Scientist: A phenylalanine sits in a loop of our target, the endoribonuclease MazF from Macrococcus, facing an antibody Fv. Numbering runs sequentially along each chain.

Target: MVEQGTIIKLDLNPTKGKEQAGYRPALVISNKDFNEFTNLVILCPISTTSNSFPLHINLEDNLFTKGKVLCQHPKTIDLNTREYKTIEKVSDEFLNKICTIVSACILPINQ

Starting design: VH: QVQLQQSGPELVRPGVSVKISCKGSGYTSNTDLLHWVKQSHAESLEWIGVILLDDGETNYNQKFKDKATMTVDISSSTAYLELARLTSEDSAIYYCARDDDDTLAAAYWGQGTLVTVSS VL: DIVMTQTPKFLLVSAGDKVTITCKASQSIDSRLTWYQQKPGQSPKLLIYYASDRYAGVPDRFTGSGYGTDFTFTISTVQAEDLAVYFCQQNYRIPLTFGGGTKVEIK

This is the structural model for those sequences.
């Protein structure tokens, strides 16, 4: 079972045609309870794009994986129907940062 | 049931290169990472680096960057470690090891390859 | 690089004794700490991952604990077959690094 905070490689739906036909990295952000209850995961893609955007968060230094987490692009995936590879786990601090940013995109605006 | 089989022992002279192989079988794991580890003596383990078996992407310990070259034959899932310009300090047992995706820690180890550099 | 300081370097114990080994990281590694056992003439064997989780088939007498920088590995009642060198390893950042090992001998 893939845990929250794991970077995996998988073929995310080819949204750009033939730009990348193979695996792309993604960060699993959904928690254990969601994953077990639904048999799904929620993940954010990781990209090496050079554009600057507030929701593109650089990965930590000295990981195997390089790039930025695309916090505006969470996706729900059934890993039981996909080919994927597990790579590594990010730090607890980084995971909390990403989850906070993604949650801020959906929580109601404070009054 | 995962098995990693390494090539046999090497006895070489200083200054030459050696190439060690590691071939895996029996996988049901979703991990692609293969590590190389040097054991100079019973209480000294050093991580050389990791290679991804699907595309050959590598990450080296900088200490070994100019000594070691990791490659993979993707079609056979066979990994190679080449050690260049050998000295007596390179005499060691070299292990390949693979992660289990449930642990993200090296659960499967080859039997080790003894490299002896004699003057 | 993250330095893993493992103590003690050597233990001579009797069967049935409790063995305690500590591993200290030079910076926080969360729970990304692995324990290996290496018996004479064998490859390392995974015992504990994520600081405290036993790998499949590992007996209950082997336990691990810790978070951050200070980690402990325990053999509750050591058996003659536990004669080995034990290593900690951090799996948190490149380069991955090992502790200096603890040789456990049974009298």
């Amino acid at each position: 079972m893939v845990e929250q905070g794991t970077i995996i490689k998988l073929d995310l739906n080819p949204t750009k045609g033939k730009e990348q036909a193979g695996y792309r990295p993604a960060l699993v952000i959904s928690n254990k309870d969601f994953n077990e209850f639904t048999n799904l995961v929620i993940l954010c893609p990781i990209s090496t794009t050079s554009n600057s955007f507030p929701l593109h968060i650089n990965l930590e230094d000295n990981l195997f994986t390089k790039g930025k987490v695309l916090c505006q692009h969470p996706k729900t995936i059934d890993l039981n129907t996909r080919e994927y590879k597990t790579i590594e786990k990010v730090s607890d601090e980084f995971l909390n940062k990403i989850c906070t940013i993604v949650s801020a995109c959906i929580l109601p605006i404070n009054q | 049931q995962v098995q990693l089989q390494q090539s046999g022992p090497e006895l070489v002279r200083p200054g030459v290169s050696v190439k060690i192989s590691c071939k895996g079988s029996g996988y049901t794991s979703n991990t692609d990472l293969l590590h190389w580890v040097k054991q100079s003596h019973a209480e000294s383990l050093e991580w050389i680096g990791v290679i991804l078996l699907d595309d050959g992407e590598t990450n080296y310990n900088q200490k070994f960057k100019d000594k070691a070259t990791m490659t993979v034959d993707i079609s056979s899932s066979t990994a190679y470690l080449e050690l260049a310009r050998l000295t007596s300090e390179d005499s060691a047992i070299y292990y390949c090891a693979r992660d289990d995706d449930d642990t993200l820690a090296a659960a499967y180890w080859g039997q080790g390859t003894l490299v002896t550099v004699s003057s | 690089d993250i330095v893993m300081t493992q103590t003690p370097k050597f233990l001579l114990v009797s069967a049935g004794d409790k063995v305690t080994i500590t591993c200290k990281a030079s910076q926080s590694i969360d729970s990304r700490l692995t324990w290996y056992q290496q018996k004479p003439g064998q490859s390392p064997k995974l015992l504990i991952y994520y600081a405290s989780d036993r790998y499949a088939g590992v007996p209950d007498r082997f336990t691990g604990s810790g978070y951050g920088t200070d980690f402990t590995f325990t053999i509750s009642t050591v058996q003659a077959e536990d004669l080995a060198v034990y290593f900690c390893q951090q799996n948190y950042r490149i380069p991955l690094t090992f502790g200096g090992g603890t040789k456990v001998e049974i009298k």

Colleague: That is target F64, near a strand carrying K85 to K89. All structures and binding effects here come from computation, not measurement.

Scientist: Heavy D102 hydrogen-bonds to target M1's backbone, and light D30 to target D92's, despite their like charges. Is heavy D102->R with light D30->Y likely to strengthen binding?

Colleague: No, it probably weakens it greatly. No reliable pose emerges, so contacts cannot explain why. The starting design remains the incumbent.

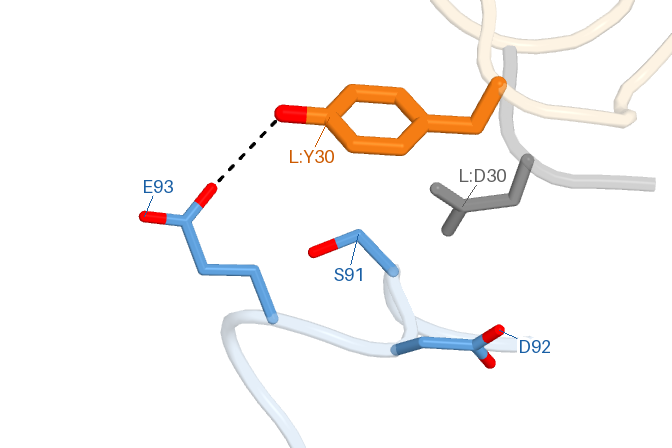
Light D30->Y near target S91, D92 and E93, with the old side chain gray, the new orange and target residues blue. In every panel, a dashed line is a polar contact in that particular model; the text follows the consensus of the predictions, so the two can differ.

Scientist: Heavy D32 rests against target K85, and light Y92 against target S91. Is heavy D32->P with light Y92->F bad news for binding?

Colleague: No, good news: predicted binding rises, and both mutations carry forward. Both contacts persist, and proline adds target I87. Heavy T31 gains a hydrogen bond to target T86's backbone, while heavy N30 loses one to target Y84. Proline's rigid, nonpolar ring may suit this strand, though neither mutation is isolated.

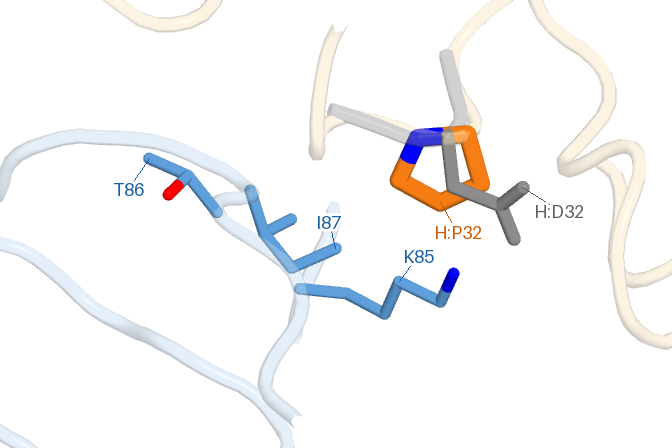
Heavy D32->P beside target K85, T86 and I87.

Scientist: Heavy T31 has that bond, L52 grazes target K9 and I87, and heavy D99 has no steady partner. What is your best estimate for binding with heavy T31->N, L52->D and D99->N?

Colleague: Preserved, by this estimate, so the incumbent stays. Heavy N31 bonds to the backbone of target T86 and I87, and heavy D52 forms a salt bridge with target K9. Heavy L33 loses target I87, perhaps offsetting those gains.

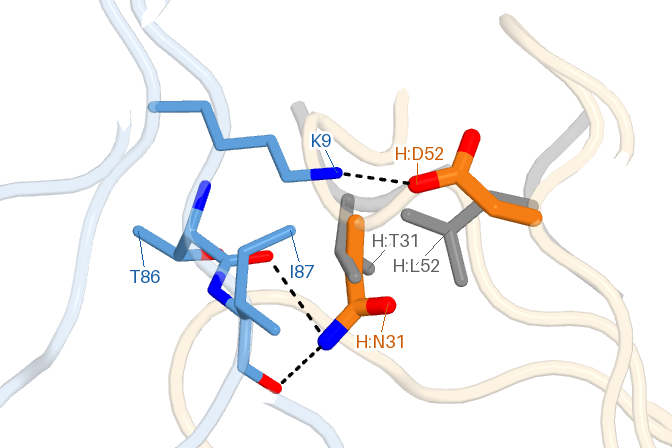
Heavy T31->N and L52->D near target K9, T86 and I87.

Scientist: Evaluate heavy L52->D and D101->E with light I94->L. Heavy L52 is as before and D101 brushes target T86. Light I94 contacts target N62 and F64, bonding backbone to backbone with N62.

Colleague: A better binder, as predicted, and the new incumbent. Heavy D52 pairs with target K9 and touches F64, while light L94 adds target L63. Heavy E101 still only brushes. Heavy E57 gains target F64, heavy W47 loses it, and heavy T31's bond goes. Since L52->D also appeared in a neutral candidate, leucine's fit may contribute.

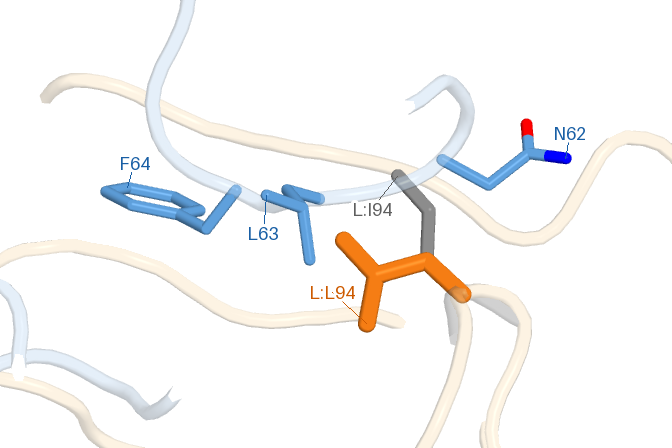
Light I94->L against target N62, L63 and F64.

Scientist: Heavy E57 and N59 flank target F64, heavy E101 grazes target T86, and light L94 lines target N62 to F64. Stronger or weaker with heavy E57->F, N59->I, E101->Y and light L94->Q?

Colleague: Much weaker, the prediction says, with no trustworthy pose. Polar glutamine may suit that greasy loop poorly, but four mutations obscure the cause.

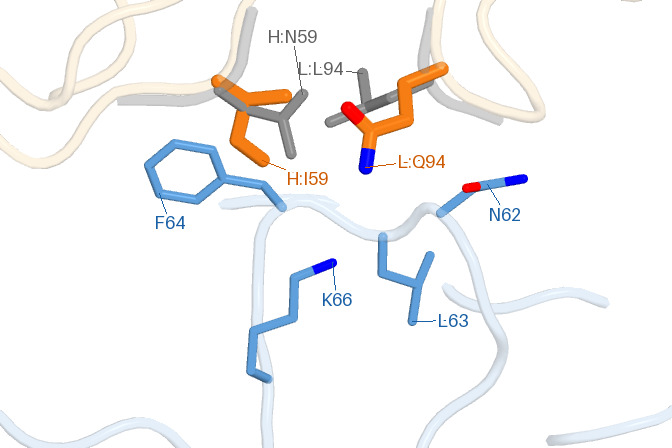
Light L94->Q and heavy N59->I near target N62, L63, F64 and K66.

Scientist: Heavy P32 touches target K85 and I87, and heavy E57 touches target F64. How do heavy P32->F and E57->I affect the bound state?

Colleague: The modelled bound state is destabilised. Heavy I57 keeps target F64, but heavy F32 retains only target K85. Losing proline's stiffness and its contact with target I87 could be the cost.

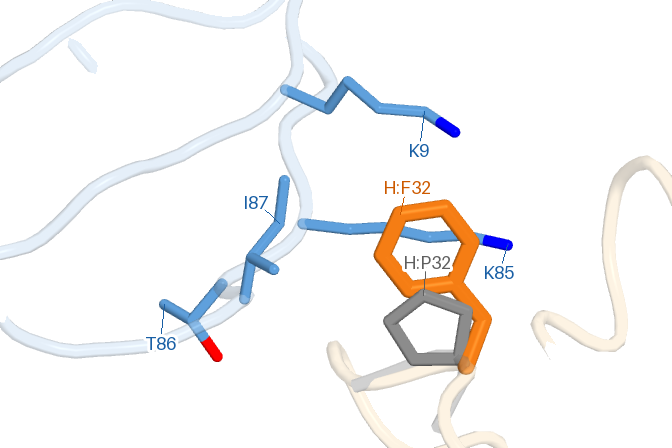
Heavy P32->F near target K9, K85, T86 and I87.

Scientist: Heavy T31 now skims target T86, while heavy T28, heavy D102 and light L96 lack steady contacts. Are heavy T28->I, T31->N, D102->K and light L96->H likely to strengthen binding?

Colleague: Yes, likely, and all four join the incumbent. Heavy N31 hydrogen-bonds to the backbone of target T86 and I87; the other three remain unengaged. Heavy E101 gains a backbone bond to target T86 as heavy N30 loses one. An amide suits an exposed strand edge, though T31->N also featured in a neutral candidate.

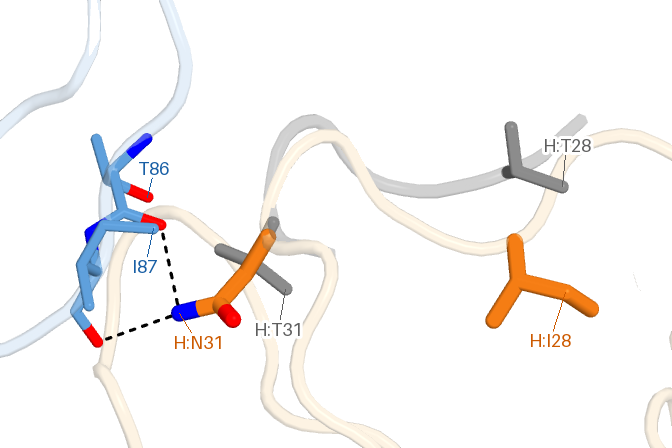
Heavy T31->N and T28->I, with target T86 and I87.

Scientist: Heavy V50 meets target F64, heavy L104 target E88, light R32 target K89's backbone, and light L94 target N62 to F64. Real talk, are heavy V50->I, L104->V and light R32->K, L94->M bad news?

Colleague: Yes, predicted binding suffers badly. Heavy I50 and light K32 keep their partners, but the shorter heavy V104 hardly reaches the target. Light M94 loses target N62, and light R93 its salt bridge to target E60, suggesting a loosened grip on that loop.

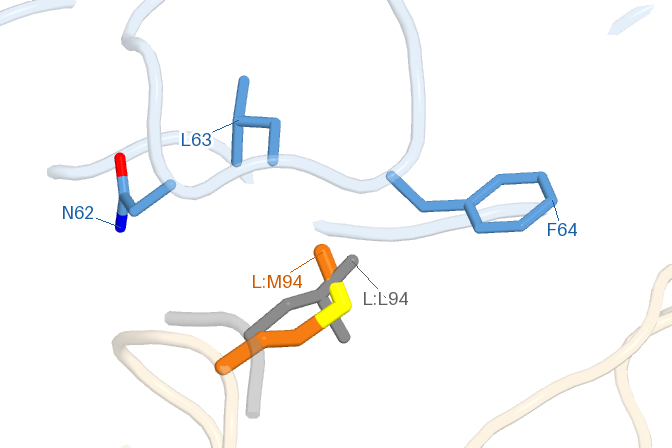
Light L94->M beside target N62, L63 and F64.

Scientist: Heavy L33, E57 and N59 surround target F64, and light F92 contacts target S91. Your estimate for heavy L33->Q, E57->D, N59->F and light F92->E?

Colleague: Binding weakens sharply, by this estimate. Heavy Q33 only grazes target F64 and I87, while the others keep their partners. Target F64 may miss its nonpolar neighbour, and light E92 brings negative charge near target D92.

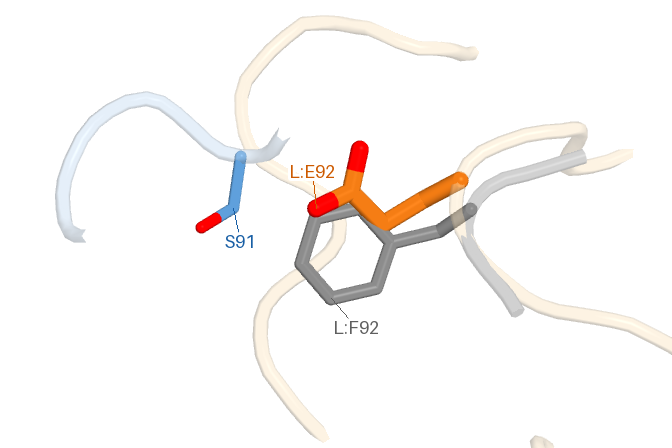
Light F92->E beside target S91.

Scientist: Heavy D52 pairs with target K9 and touches F64. Heavy T103, heavy A105 and light S31 contact nothing steadily. Evaluate heavy D52->N, T103->S, A105->S and light S31->D.

Colleague: A far worse binder, computationally, in a different pose. Heavy N52 bonds to target D61's backbone instead, and light D31 brushes target T86. Which mutation drives the shift is unclear.

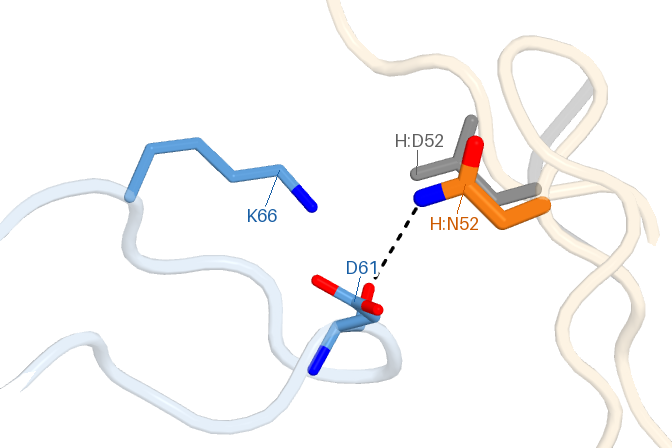
Heavy D52->N near target D61 and K66, with the old binder laid onto the new pose.

Scientist: Heavy L33 leans on target F64, and heavy L104 on target E88. Does heavy L33->M with L104->S make a stronger or weaker binder than the incumbent?

Colleague: A weaker one, by prediction. Methionine keeps target F64, but serine leaves E88, and heavy E101's bond to target T86 disappears. Serine is probably too small to replace leucine's packing.

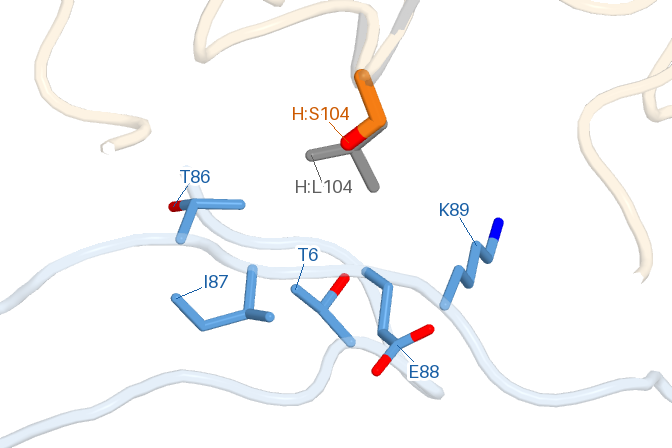
Heavy L104->S near target T86, I87, E88 and K89.

Scientist: Heavy N30 contacts target Y84's backbone and K85, heavy V50 target F64, and light L94 target N62 to F64. How would you characterise the bound state with heavy N30->Q, V50->W and light L94->W?

Colleague: Greatly destabilised, in the model. Heavy Q30 touches target Y84 without the hydrogen bond. Both tryptophans reach target F64, and light W94 bonds to target E88 but loses N62 and L63. Heavy N31 and P32 lose target I87, and heavy L33 loses target F64. The large rings plausibly crowd their neighbours out.

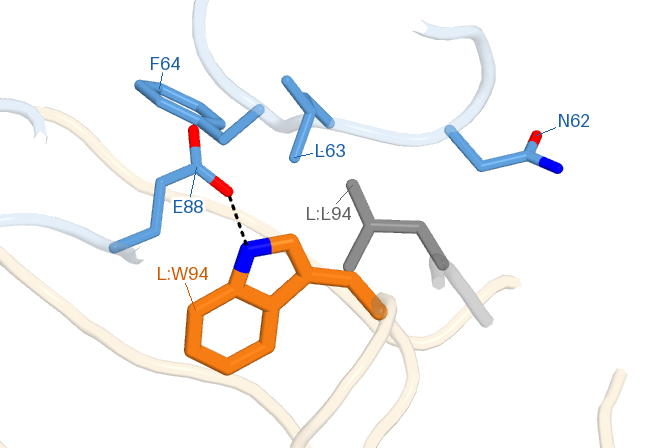
Light L94->W among target N62, L63, F64 and E88.

Scientist: Heavy L33 contacts target F64, heavy L104 target E88, and light R32 target K89's backbone. Are heavy L33->Q, L104->I and light R32->N likely to strengthen binding?

Colleague: No, they probably weaken it greatly. Isoleucine keeps target E88, but glutamine again slips off F64, and asparagine seems too short for K89. Heavy E101 also loses its bond, so several losses may add up.

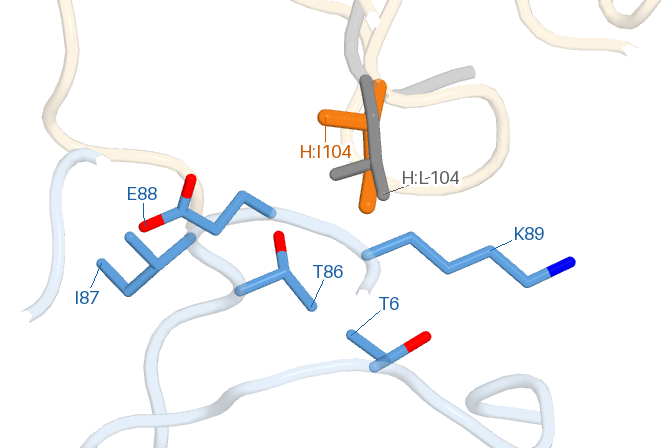
Heavy L104->I near target T86, I87, E88 and K89.

Scientist: Heavy D52 holds target K9 and F64, heavy E101 bonds to target T86, and heavy D99 and T103 lack steady partners. Are heavy D52->N, D99->N, E101->D and T103->S bad news?

Colleague: No, the prediction is neutral, and the incumbent stays. Heavy N52 keeps target F64 without the salt bridge, while heavy D101 and N99 merely skim the target. That bridge appears dispensable, perhaps because heavy D55 also pairs with target K9.

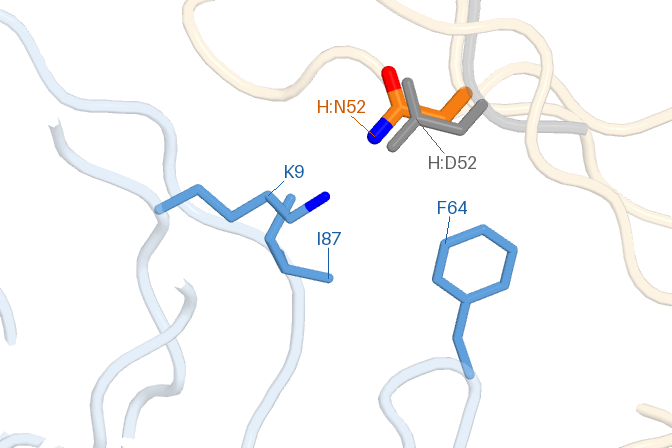
Heavy D52->N near target K9, F64 and I87.

Scientist: With heavy D52 on target K9 and F64, and heavy L104 on target E88, what do you estimate for heavy D52->N with L104->E?

Colleague: Binding weakens greatly, by this estimate. Heavy N52 again keeps only target F64, and heavy E104 scarcely meets the target. Heavy E101 loses its bond, and light L94 loses target L63. Since D52->N was tolerated once, I suspect glutamate, repelled by target E88.

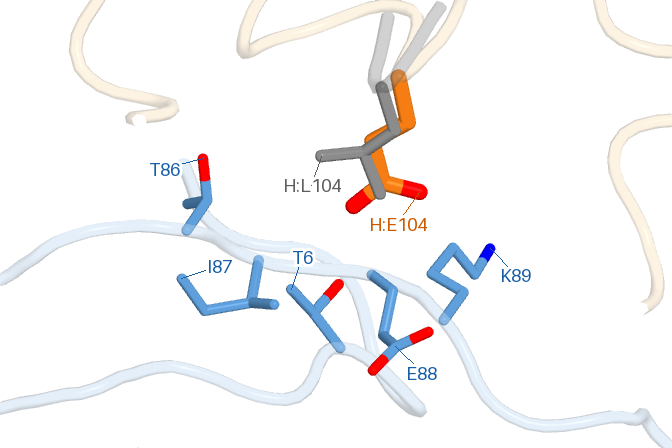
Heavy L104->E near target T6, E88 and K89.

Scientist: Which design comes out best?

Colleague: The incumbent, with heavy T28->I, T31->N, D32->P, L52->D, D101->E and D102->K, and light Y92->F, I94->L and L96->H. It is predicted to bind far better than the start, with a confidently modelled interface.

Final design: VH: QVQLQQSGPELVRPGVSVKISCKGSGYISNNPLLHWVKQSHAESLEWIGVIDLDDGETNYNQKFKDKATMTVDISSSTAYLELARLTSEDSAIYYCARDDEKTLAAAYWGQGTLVTVSS VL: DIVMTQTPKFLLVSAGDKVTITCKASQSIDSRLTWYQQKPGQSPKLLIYYASDRYAGVPDRFTGSGYGTDFTFTISTVQAEDLAVYFCQQNFRLPHTFGGGTKVEIK

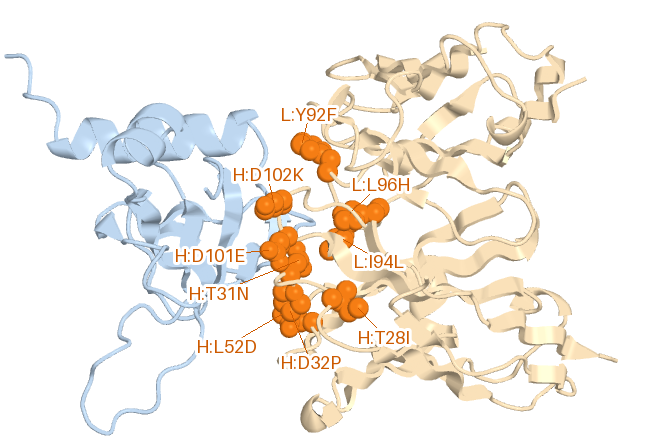
The whole final complex, target pale blue and binder pale orange, with side chains that differ from the start as orange spheres.

Scientist: So what does this target want?

Colleague: The predictions favor modest nonpolar side chains around target F64: heavy L33, heavy V50 and light L94. Along the strand, they favor heavy N31's amide for backbone bonds, heavy P32 against target I87, and heavy L104 against target E88. Long arginines at light 32 and 93 reach target K89's backbone and E60, and light F92 covers target S91. Heavy aspartates complement target K9 and K85, though heavy 52's charge seems optional.

They disfavor tryptophans crowding target F64, glutamine at heavy 33, and small or acidic residues at heavy 104. Every mutation came in a group, so these preferences remain inferences.